Student: How does a small protein grip a site that mixes an exposed strand edge, greasy patches and charged side chains?

Tutor: It has to satisfy backbone hydrogen bonds, cover nonpolar surface and accommodate charges, all while staying folded. Here that site belongs to a PAS domain-containing protein from Asticcacaulis.

Student: The target sequence is: MAHNSTIQFIDAWRALQETPQKAPARDAFDPTRMKSLMPQMLMLAAGDRNGGFTFRLAGGFIEQLHGGGLKGRDFTAMFAPAFQAPLIVALTSARHREQPLLLCVTASVGAETISAEILLTPLRNSAGLIDRFVGLYQPLGSPPDAFRLEAFYEGVPRAGLLSLKSARLQTADTPALPAHLRLVSIEGRLIA

The starting design, a 64-residue minibinder, is: MLSDEEVIRYFKRFLREYAGIDPDEDVENIRIERLPDGNRFRISFTYRNGDKKYEMSIEFFEPD

Folding the sequences together gives this model.
């Protein structure tokens, strides 16, 4: 089951939808309605030059976890090479279908490994294009005590590569796959 | 039982309609492999996303 904060974010996004098949307007999204989650929020440019997904914003929690400023960096490049192509396909699909994408990830932070959910929800600009994801980076499990929390937030080296445990591409409307074919897996590796 | 042509047709439809990927512009070298259990297919292809190329495979299952 998704974390309560992830559910809160999804519900807020859905409350802005005019129809279940379309992402809400970017101008309707107000992050201050979830102030306690703002350090965990992110915004990606979607479908920018060369089909990339770059950070426009990242909350302070995310930046400390990953060792510095993220603005302008490629979100997919934070993942181990084996997961980048499947992730690009999942992001492209979520944008195309105008539906949320929930990623279950692990992050390596020094000698530590954490599990997290990364929720990405698409937003529509005034021209009718999906040009942004806004989302939530939600760790799973108990926070460290005060000493480990300080190391986790303030002095932790850049987190290692993210690994993708699962991506959820669910929509209210099923894609037009024939009834007798089901998707099992997507794999890929960079070759050029 | 689906033919290779039918599988490729459904694969291209999946890319276009579900994944939002243009199979005519961004994909090349499509190959199909039928797996030993008979109910699964692996489709391998080259996918271009921006200035990067990926060797990809997608596996489908054909239930009874």
């Amino acid at each position: 089951m998704a974390h309560n904060s992830t559910i809160q974010f999804i519900d807020a996004w859905r409350a802005l939808q005019e129809t279940p098949q379309k992402a809400p307007a970017r101008d309707a999204f107000d992050p201050t309605r979830m102030k306690s989650l703002m350090p965990q929020m992110l915004m990606l440019a979607a479908g920018d030059r060369n089909g990339g997904f770059t950070f426009r914003l990242a909350g302070g929690f995310i930046e400390q976890l990953h060792g510095g400023g993220l603005k302008g960096r490629d979100f997919t490049a934070m993942f181990a090479p084996a997961f980048q192509a499947p992730l690009i396909v999942a992001l492209t699909s979520a944008r195309h279908r105008e539906q949320p994408l929930l990623l279950c990830v692990t992050a390596s932070v020094g000698a530590e490994t954490i599990s997290a959910e990364i929720l990405l929800t698409p937003l529509r600009n005034s021209a009718g294009l999906i040009d942004r994801f806004v989302g939530l980076y939600q760790p799973l499990g108990s926070p460290p005590d005060a000493f480990r929390l300080e190391a986790f937030y303030e002095g932790v080296p850049r987190a290692g590569l993210l690994s993708l445990k699962s991506a959820r591409l669910q929509t209210a409307d099923t894609p037009a796959l024939p009834a007798h074919l089901r998707l099992v897996s997507i794999e890929g590796r960079l070759i050029a | 039982m689906l033919s290779d042509e039918e599988v490729i047709r459904y694969f291209k439809r999946f890319l276009r309609e579900y994944a939002g990927i243009d199979p005519d512009e961004d994909v090349e070298n499509i190959r199909i492999e039928r797996l030993p259990d008979g109910n699964r297919f692996r489709i391998s292809f080259t996918y271009r996303n921006g200035d990067k190329k990926y060797e990809m495979s997608i596996e489908f299952f054909e239930p009874d």

How do they fit together?

Tutor: The structures and every change in binding are computed, with no measurement to confirm them. The binder's third strand pairs with the target's R182 to A192, while its first helix reaches target S93, H96 and R97. Each variant is compared with the parent sequence, the best design so far.

Student: The binder's loop residue L2 rests against target H180 and L181. How would L2T change the interaction?

Tutor: It likely wouldn't, by prediction, so the parent stays. Threonine only grazes H180, and binder M56 picks up target V89. The leucine's contacts seem dispensable.

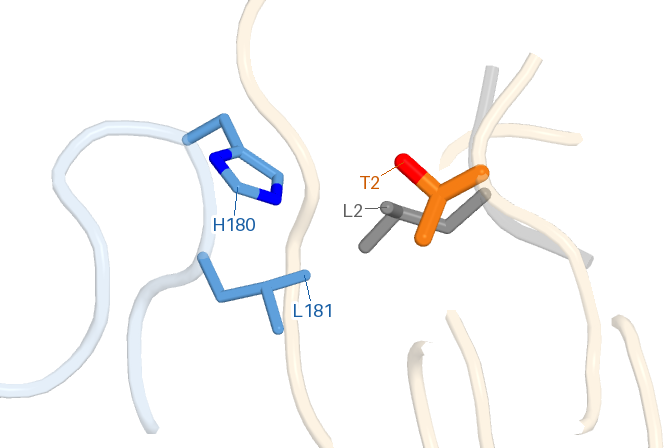
L2T near target H180 and L181, with the old side chain gray, the new one orange and target residues blue. Each close-up shows one of several predicted models, with close polar atoms joined by dashes; the text counts only contacts that most of the models share.

Student: Binder E17 hydrogen-bonds through its backbone to target H96, I21 brushes V89 and T92, and E62 lies against L181. Any binding benefit from E17V, I21H and E62L together?

Tutor: None. They are a large predicted liability. The complex has no reliable placement, so there are no new contacts to read and no single mutation to blame.

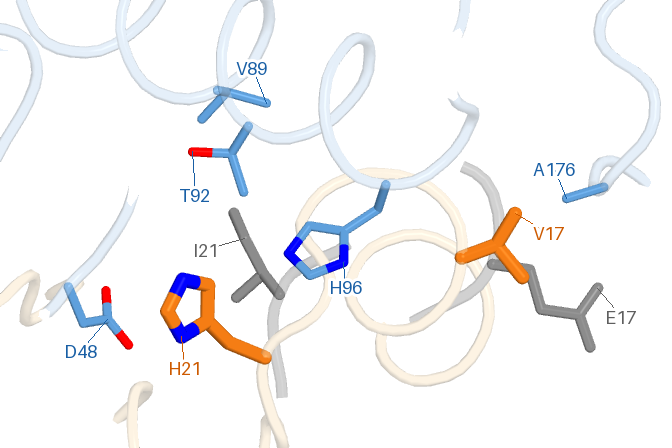
E17V and I21H with target D48, V89, T92, H96 and A176.

Student: I21P and E62G replace those same neighbors of target V89, T92 and L181. What's their effect on binding?

Tutor: Negative, and strongly so in the prediction. The docking is again uncertain. Proline might overconstrain the loop, or glycine loosen the strand.

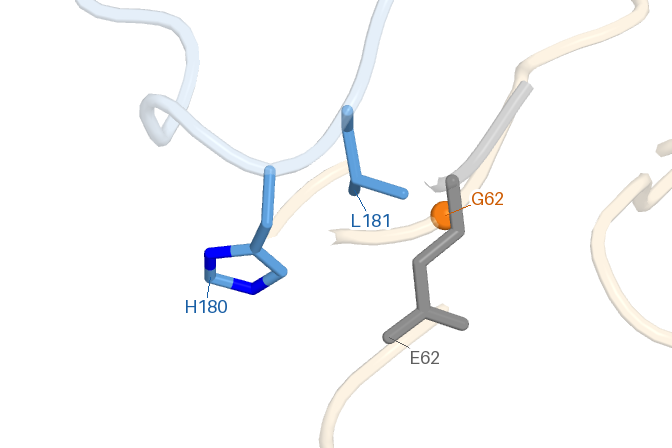
E62G, laid onto the earlier design's pose, with target H180 and L181.

Student: E17R alone reverses the charge of the helix residue bonded to target H96. Is this variant a stronger or weaker binder than the parent sequence?

Tutor: Weaker, as predicted, and without a dependable pose. Arginine could make the same backbone bond, so the side chain apparently matters. Glutamate may suit a region that includes the target's positive R97.

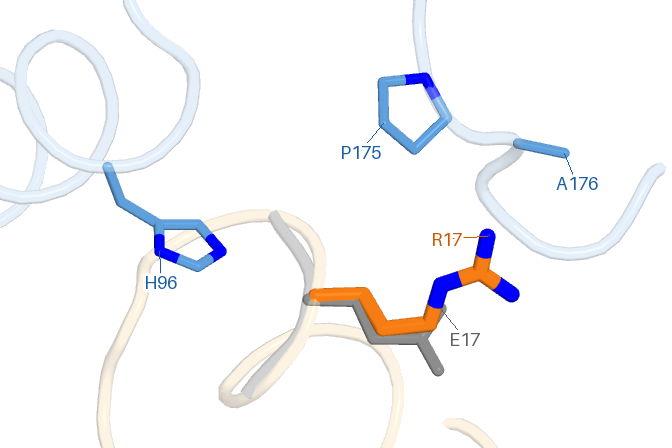
E17R with target H96, P175 and A176.

Student: Binder D51 skims target N50 and A192, F60 covers L177 and L183, and F61 pairs its backbone with R182. Should I expect D51I, F60M and F61I to leave binding intact, or change it?

Tutor: Expect a change, much for the worse. No clear binding mode emerges. Losing an aromatic ring over the leucines could hurt, as could a greasy residue in the loop.

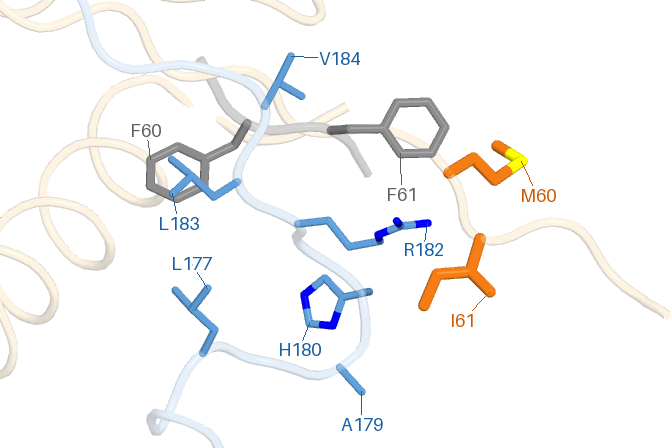
F61I and F60M, laid onto the earlier design's pose, with target L177, A179, H180, R182, L183 and V184.

Student: Next, L2T, beside target H180 and L181, joins K53I and E59V. Binder K53 pairs with target I191 and A192, and E59 with V184 and S185. True or false: this variant binds less tightly than the parent.

Tutor: False; predicted binding is roughly equal, and the parent stays. Both strand positions keep their backbone bonds. I53 adds side-chain contact with A192, while binder Y54 loses target I88. Beta-branched residues suit strands, which may explain the tolerance.

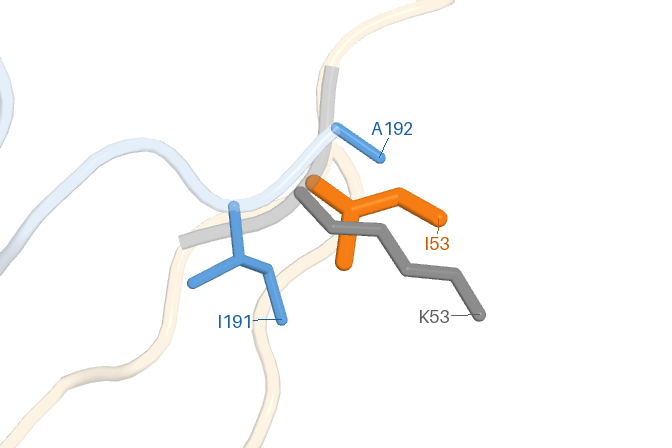
K53I with target I191 and A192.

Student: Binder F14 touches target L177, N49 touches I88, and S57 pairs with E187. How would F14I, N49P and S57A change the interaction?

Tutor: They are predicted to weaken it greatly, leaving the pose unresolved. Proline removes a backbone hydrogen-bond donor and isoleucine removes a ring, but either explanation is a guess.

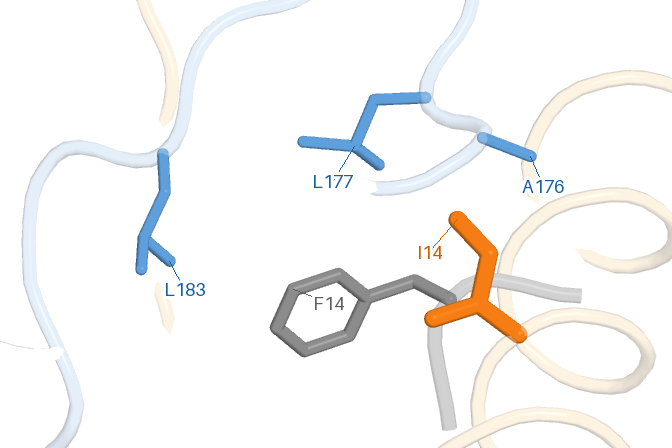
F14I, laid onto the earlier design's pose, with target A176, L177 and L183.

Student: Any benefit from E17I, K53A and E59N? The old residues bond to target H96, to I191 and A192, and to V184 and S185, respectively.

Tutor: None; the computed penalty is large, with no trustworthy arrangement of the chains. E17 is replaced again, but alanine and asparagine are also poorer strand formers, so the cause stays open.

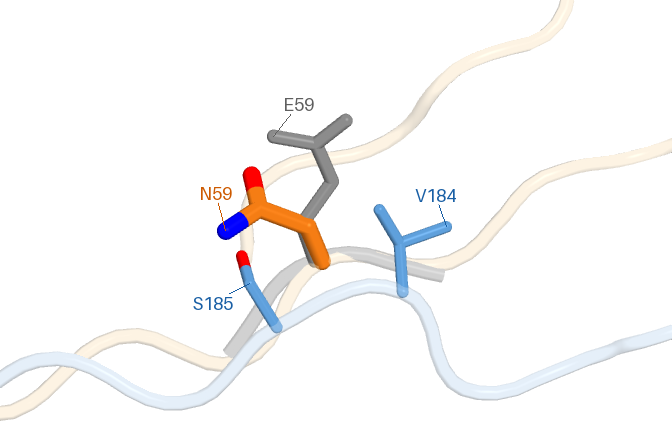
E59N, laid onto the earlier design's pose, with target V184 and S185.

Student: In the pairing strand, binder S57 makes backbone contact with target E187, and I58 leans on I186. What's the effect of S57R with I58M?

Tutor: Positive, by a large predicted margin, and this becomes the parent sequence. R57 keeps the backbone pairing and adds a salt bridge to E187. M58 reaches L183 as well as I186, and binder F60 gains target R182. Neighboring strand residues point opposite ways, so one face plausibly gains a charge match and the other fuller packing. Their shares can't be separated.

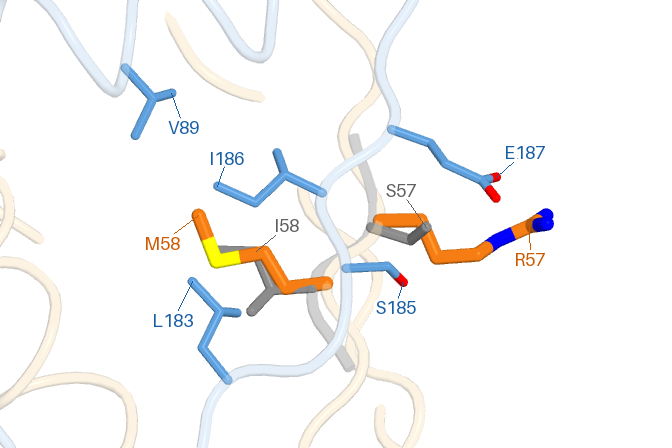
I58M and S57R with target V89, L183, S185, I186 and E187.

Student: In this parent, binder F14 touches target L183, F61 pairs with R182, and P63 sits against H180 and R182. Is the variant with F14Y, F61E and P63V stronger or weaker?

Tutor: Stronger, in the prediction, and all three carry forward. Y14 contacts L177. E61 adds a salt bridge to R182, and V63 adds a backbone hydrogen bond with H180, perhaps because valine has the amide hydrogen that proline lacks. Binder R13 and M56 also gain target P178 and I186. Any of these could contribute.

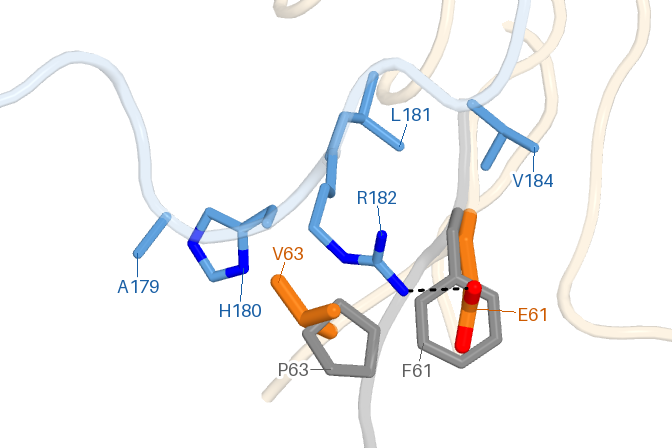
F61E and P63V with target A179, H180, L181, R182 and V184.

Student: Binder E17 still bonds to target H96. Should I expect E17G to leave binding intact?

Tutor: Expect it to change for the worse, so the parent stays. The glycine backbone bonds to R97 instead, and binder R13 loses target P178. Glycine may loosen the helix, though losing glutamate itself is the explanation that also fits E17R.

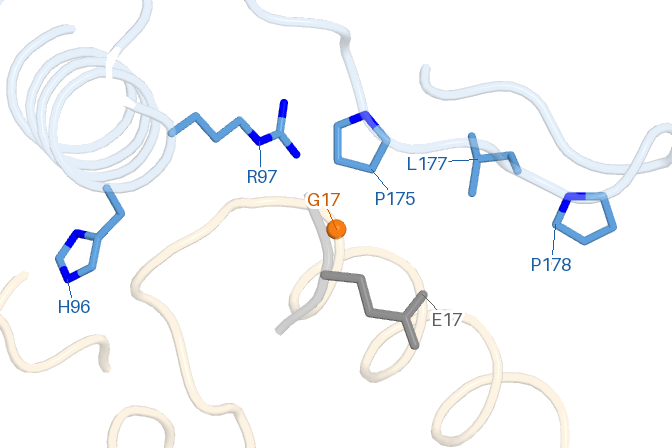
E17G with target H96, R97, P175, L177 and P178.

Student: Binder L2 now just grazes target H180 and L181, K52 lies on L190, and E55 pairs with R189 while touching I191. True or false: the variant with L2P, K52E and E55S binds less tightly.

Tutor: True, far less tightly by prediction, and its placement is unreliable. Serine would cover less of R189 and I191, and the charge reversal at 52 may also cost something, but neither is tested alone.

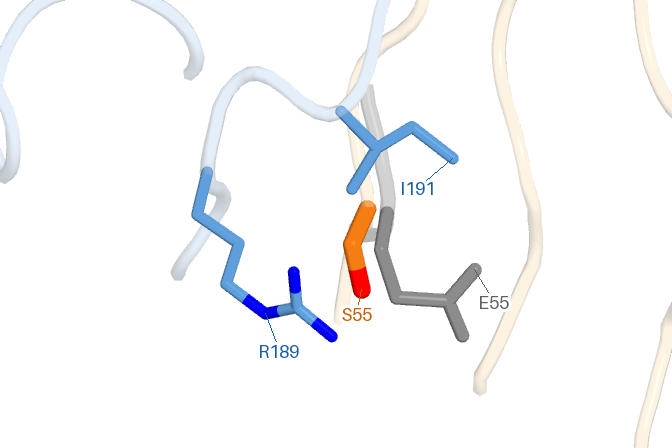
E55S, laid onto the earlier design's pose, with target R189 and I191.

Student: The binder's helix residue F11 hardly reaches target L181. How would F11L change the interaction?

Tutor: It is predicted to weaken it. Leucine makes no consistent target contact, and binder R13, N49 and F60 lose target P178, I88 and R182, respectively. Such scattered losses suggest that F11 supports the binder's own shape.

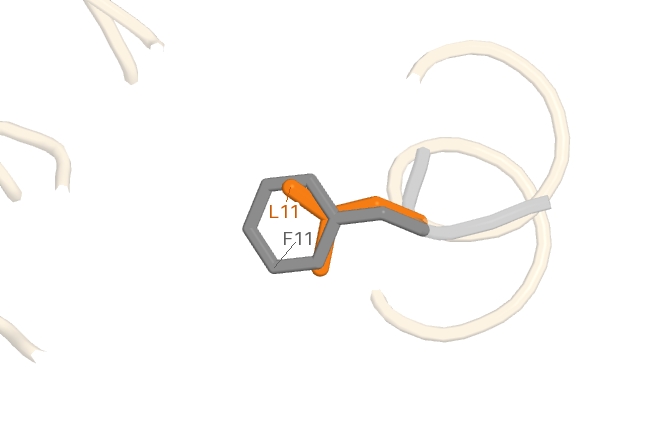
F11L, with the old binder laid onto the new pose and no target residue close enough to draw.

Student: Binder F41, in the second strand, rests on target L181. Any benefit from F41I?

Tutor: No predicted benefit, no harm, and the parent stays. Isoleucine only brushes L181. Binder Y10 and F60 also cover that leucine in the parent, which may make F41's contact redundant.

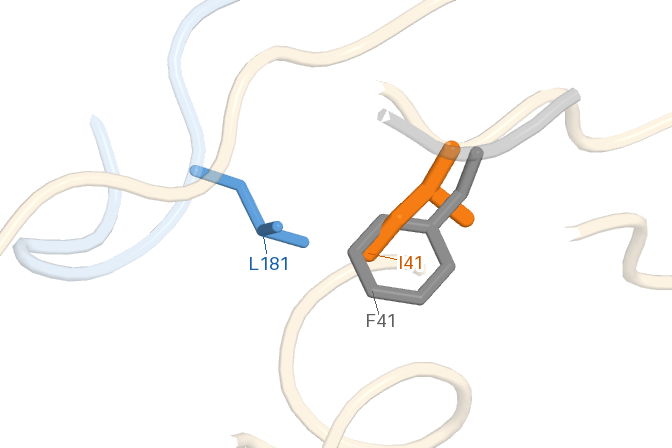
F41I with target L181.

Student: Binder Y10 touches target P178, H180 and L181, and R16's backbone bonds to H96. What's the effect of Y10H with R16L?

Tutor: Neutral, as modelled, so neither is kept. H10 retains P178 and L181, while L16 only skims H96. Nearby contacts reshuffle: binder Y14 gains target L183, for instance, while M56 loses I186. Gains and losses may cancel.

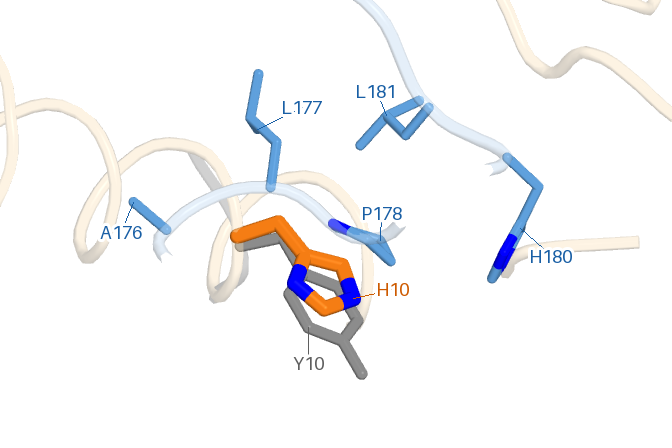
Y10H with target A176, L177, P178, H180 and L181.

Student: Binder Y18 bonds through its backbone to target S93 and lies against R97, I21 touches V89, and F60 covers L181, R182 and L183. With Y18E, I21Y and F60I, is binding stronger or weaker?

Tutor: Much weaker in the prediction, with no settled pose. Two interface rings vanish while a bulky one enters the loop, and any of those changes could be responsible.

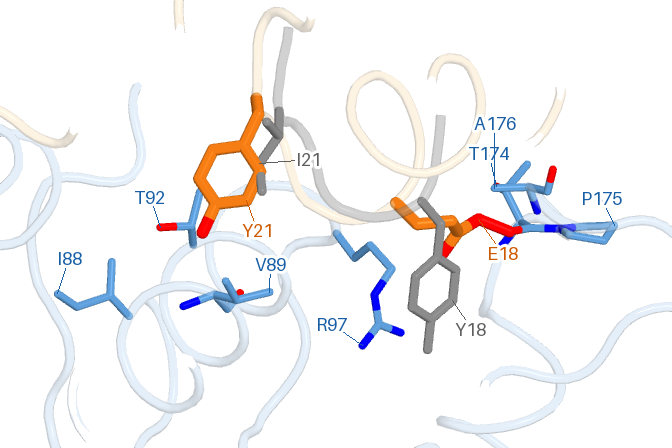
Y18E and I21Y with target I88, V89, T92, R97, T174, P175 and A176.

Student: Binder Y47, in the second strand, touches V89 on the target's helix. Should I expect Y47W to leave binding intact, or change it?

Tutor: Expect it to change for the better; this is the new parent sequence. Tryptophan spans both I88 and V89, so its broader ring probably covers that nonpolar patch more fully. Other contacts shift too: binder Y14 gains target L183 and F60 gains L177, while I21 loses V89.

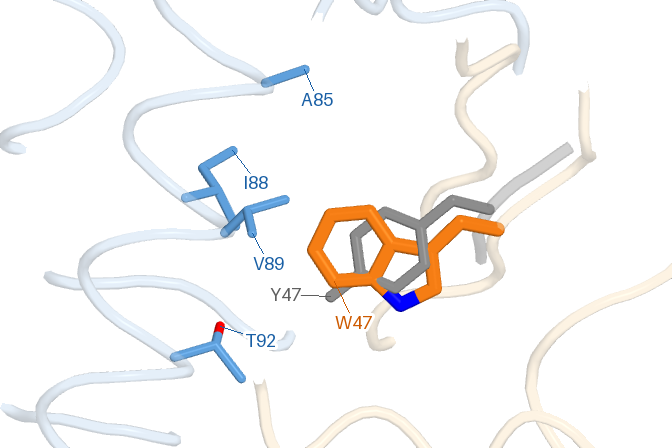
Y47W with target A85, I88, V89 and T92.

Student: Binder I21 now brushes target V89 and T92, while V63 pairs with H180 and nestles against it and R182. True or false: the variant with I21L and V63S binds less tightly.

Tutor: True, by prediction, so the parent stays. L21 settles against T92. S63 keeps the backbone pairing and bonds to A179's backbone, but loses valine's packing, and binder Y54 loses target I88. The new hydrogen bond may not repay the lost contact, though I21L could also be responsible.

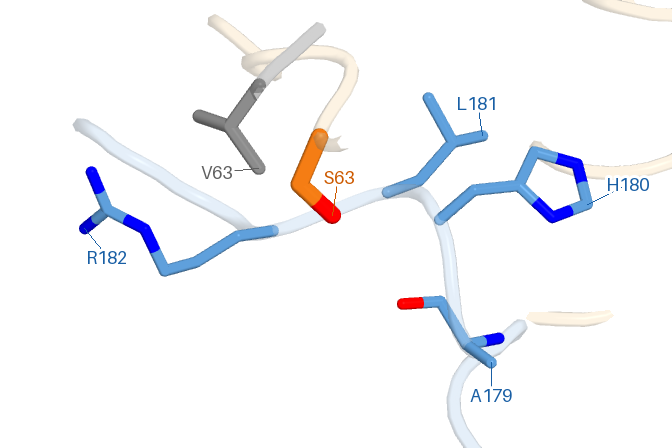
V63S with target A179, H180, L181 and R182.

Student: Which design comes out best overall?

Tutor: The one carrying F14Y, Y47W, S57R, I58M, F61E and P63V. It has a confidently modelled interface and is predicted to bind far better than the start.

Its sequence is: MLSDEEVIRYFKRYLREYAGIDPDEDVENIRIERLPDGNRFRISFTWRNGDKKYEMRMEFEEVD

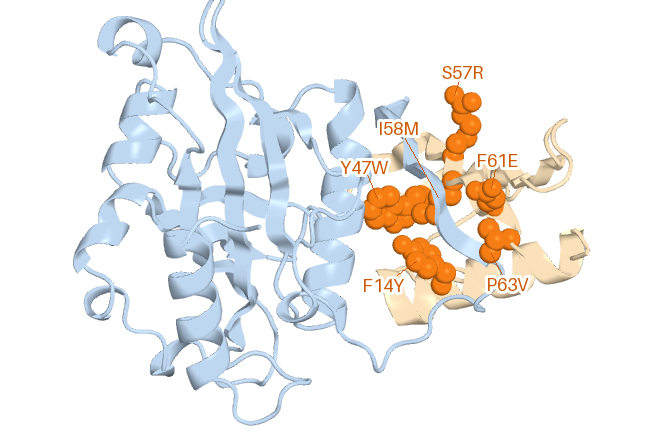
The whole final complex, target pale blue and binder pale orange, with side chains that differ from the start as orange spheres.

Student: So what does this target want from a binder?

Tutor: The predictions favor continuous strand pairing, from binder K53 to V63, along target A192 to H180. On one face they favor complementary charges, R57 opposite target E187 and E61 opposite R182. They also favor generous nonpolar cover: binder M58, F60 and Y14 over the patch formed by target L177, L183 and I186, with W47 and Y54 against the helix around I88. These preferences come mostly from grouped mutations; among the gains, only W47 is isolated.

The predictions favor keeping binder E17 near target H96, and F11 despite its scant target contact. Positions 2 and 41 tolerate the smaller residues tried, and 53 and 59 accept beta-branched ones. Avoid arginine or glycine at 17 and leucine at 11. Be wary, too, of replacing I21 or F60, adding prolines or shrinking V63, although those changes lower predicted binding only in combinations that leave the culprit unknown.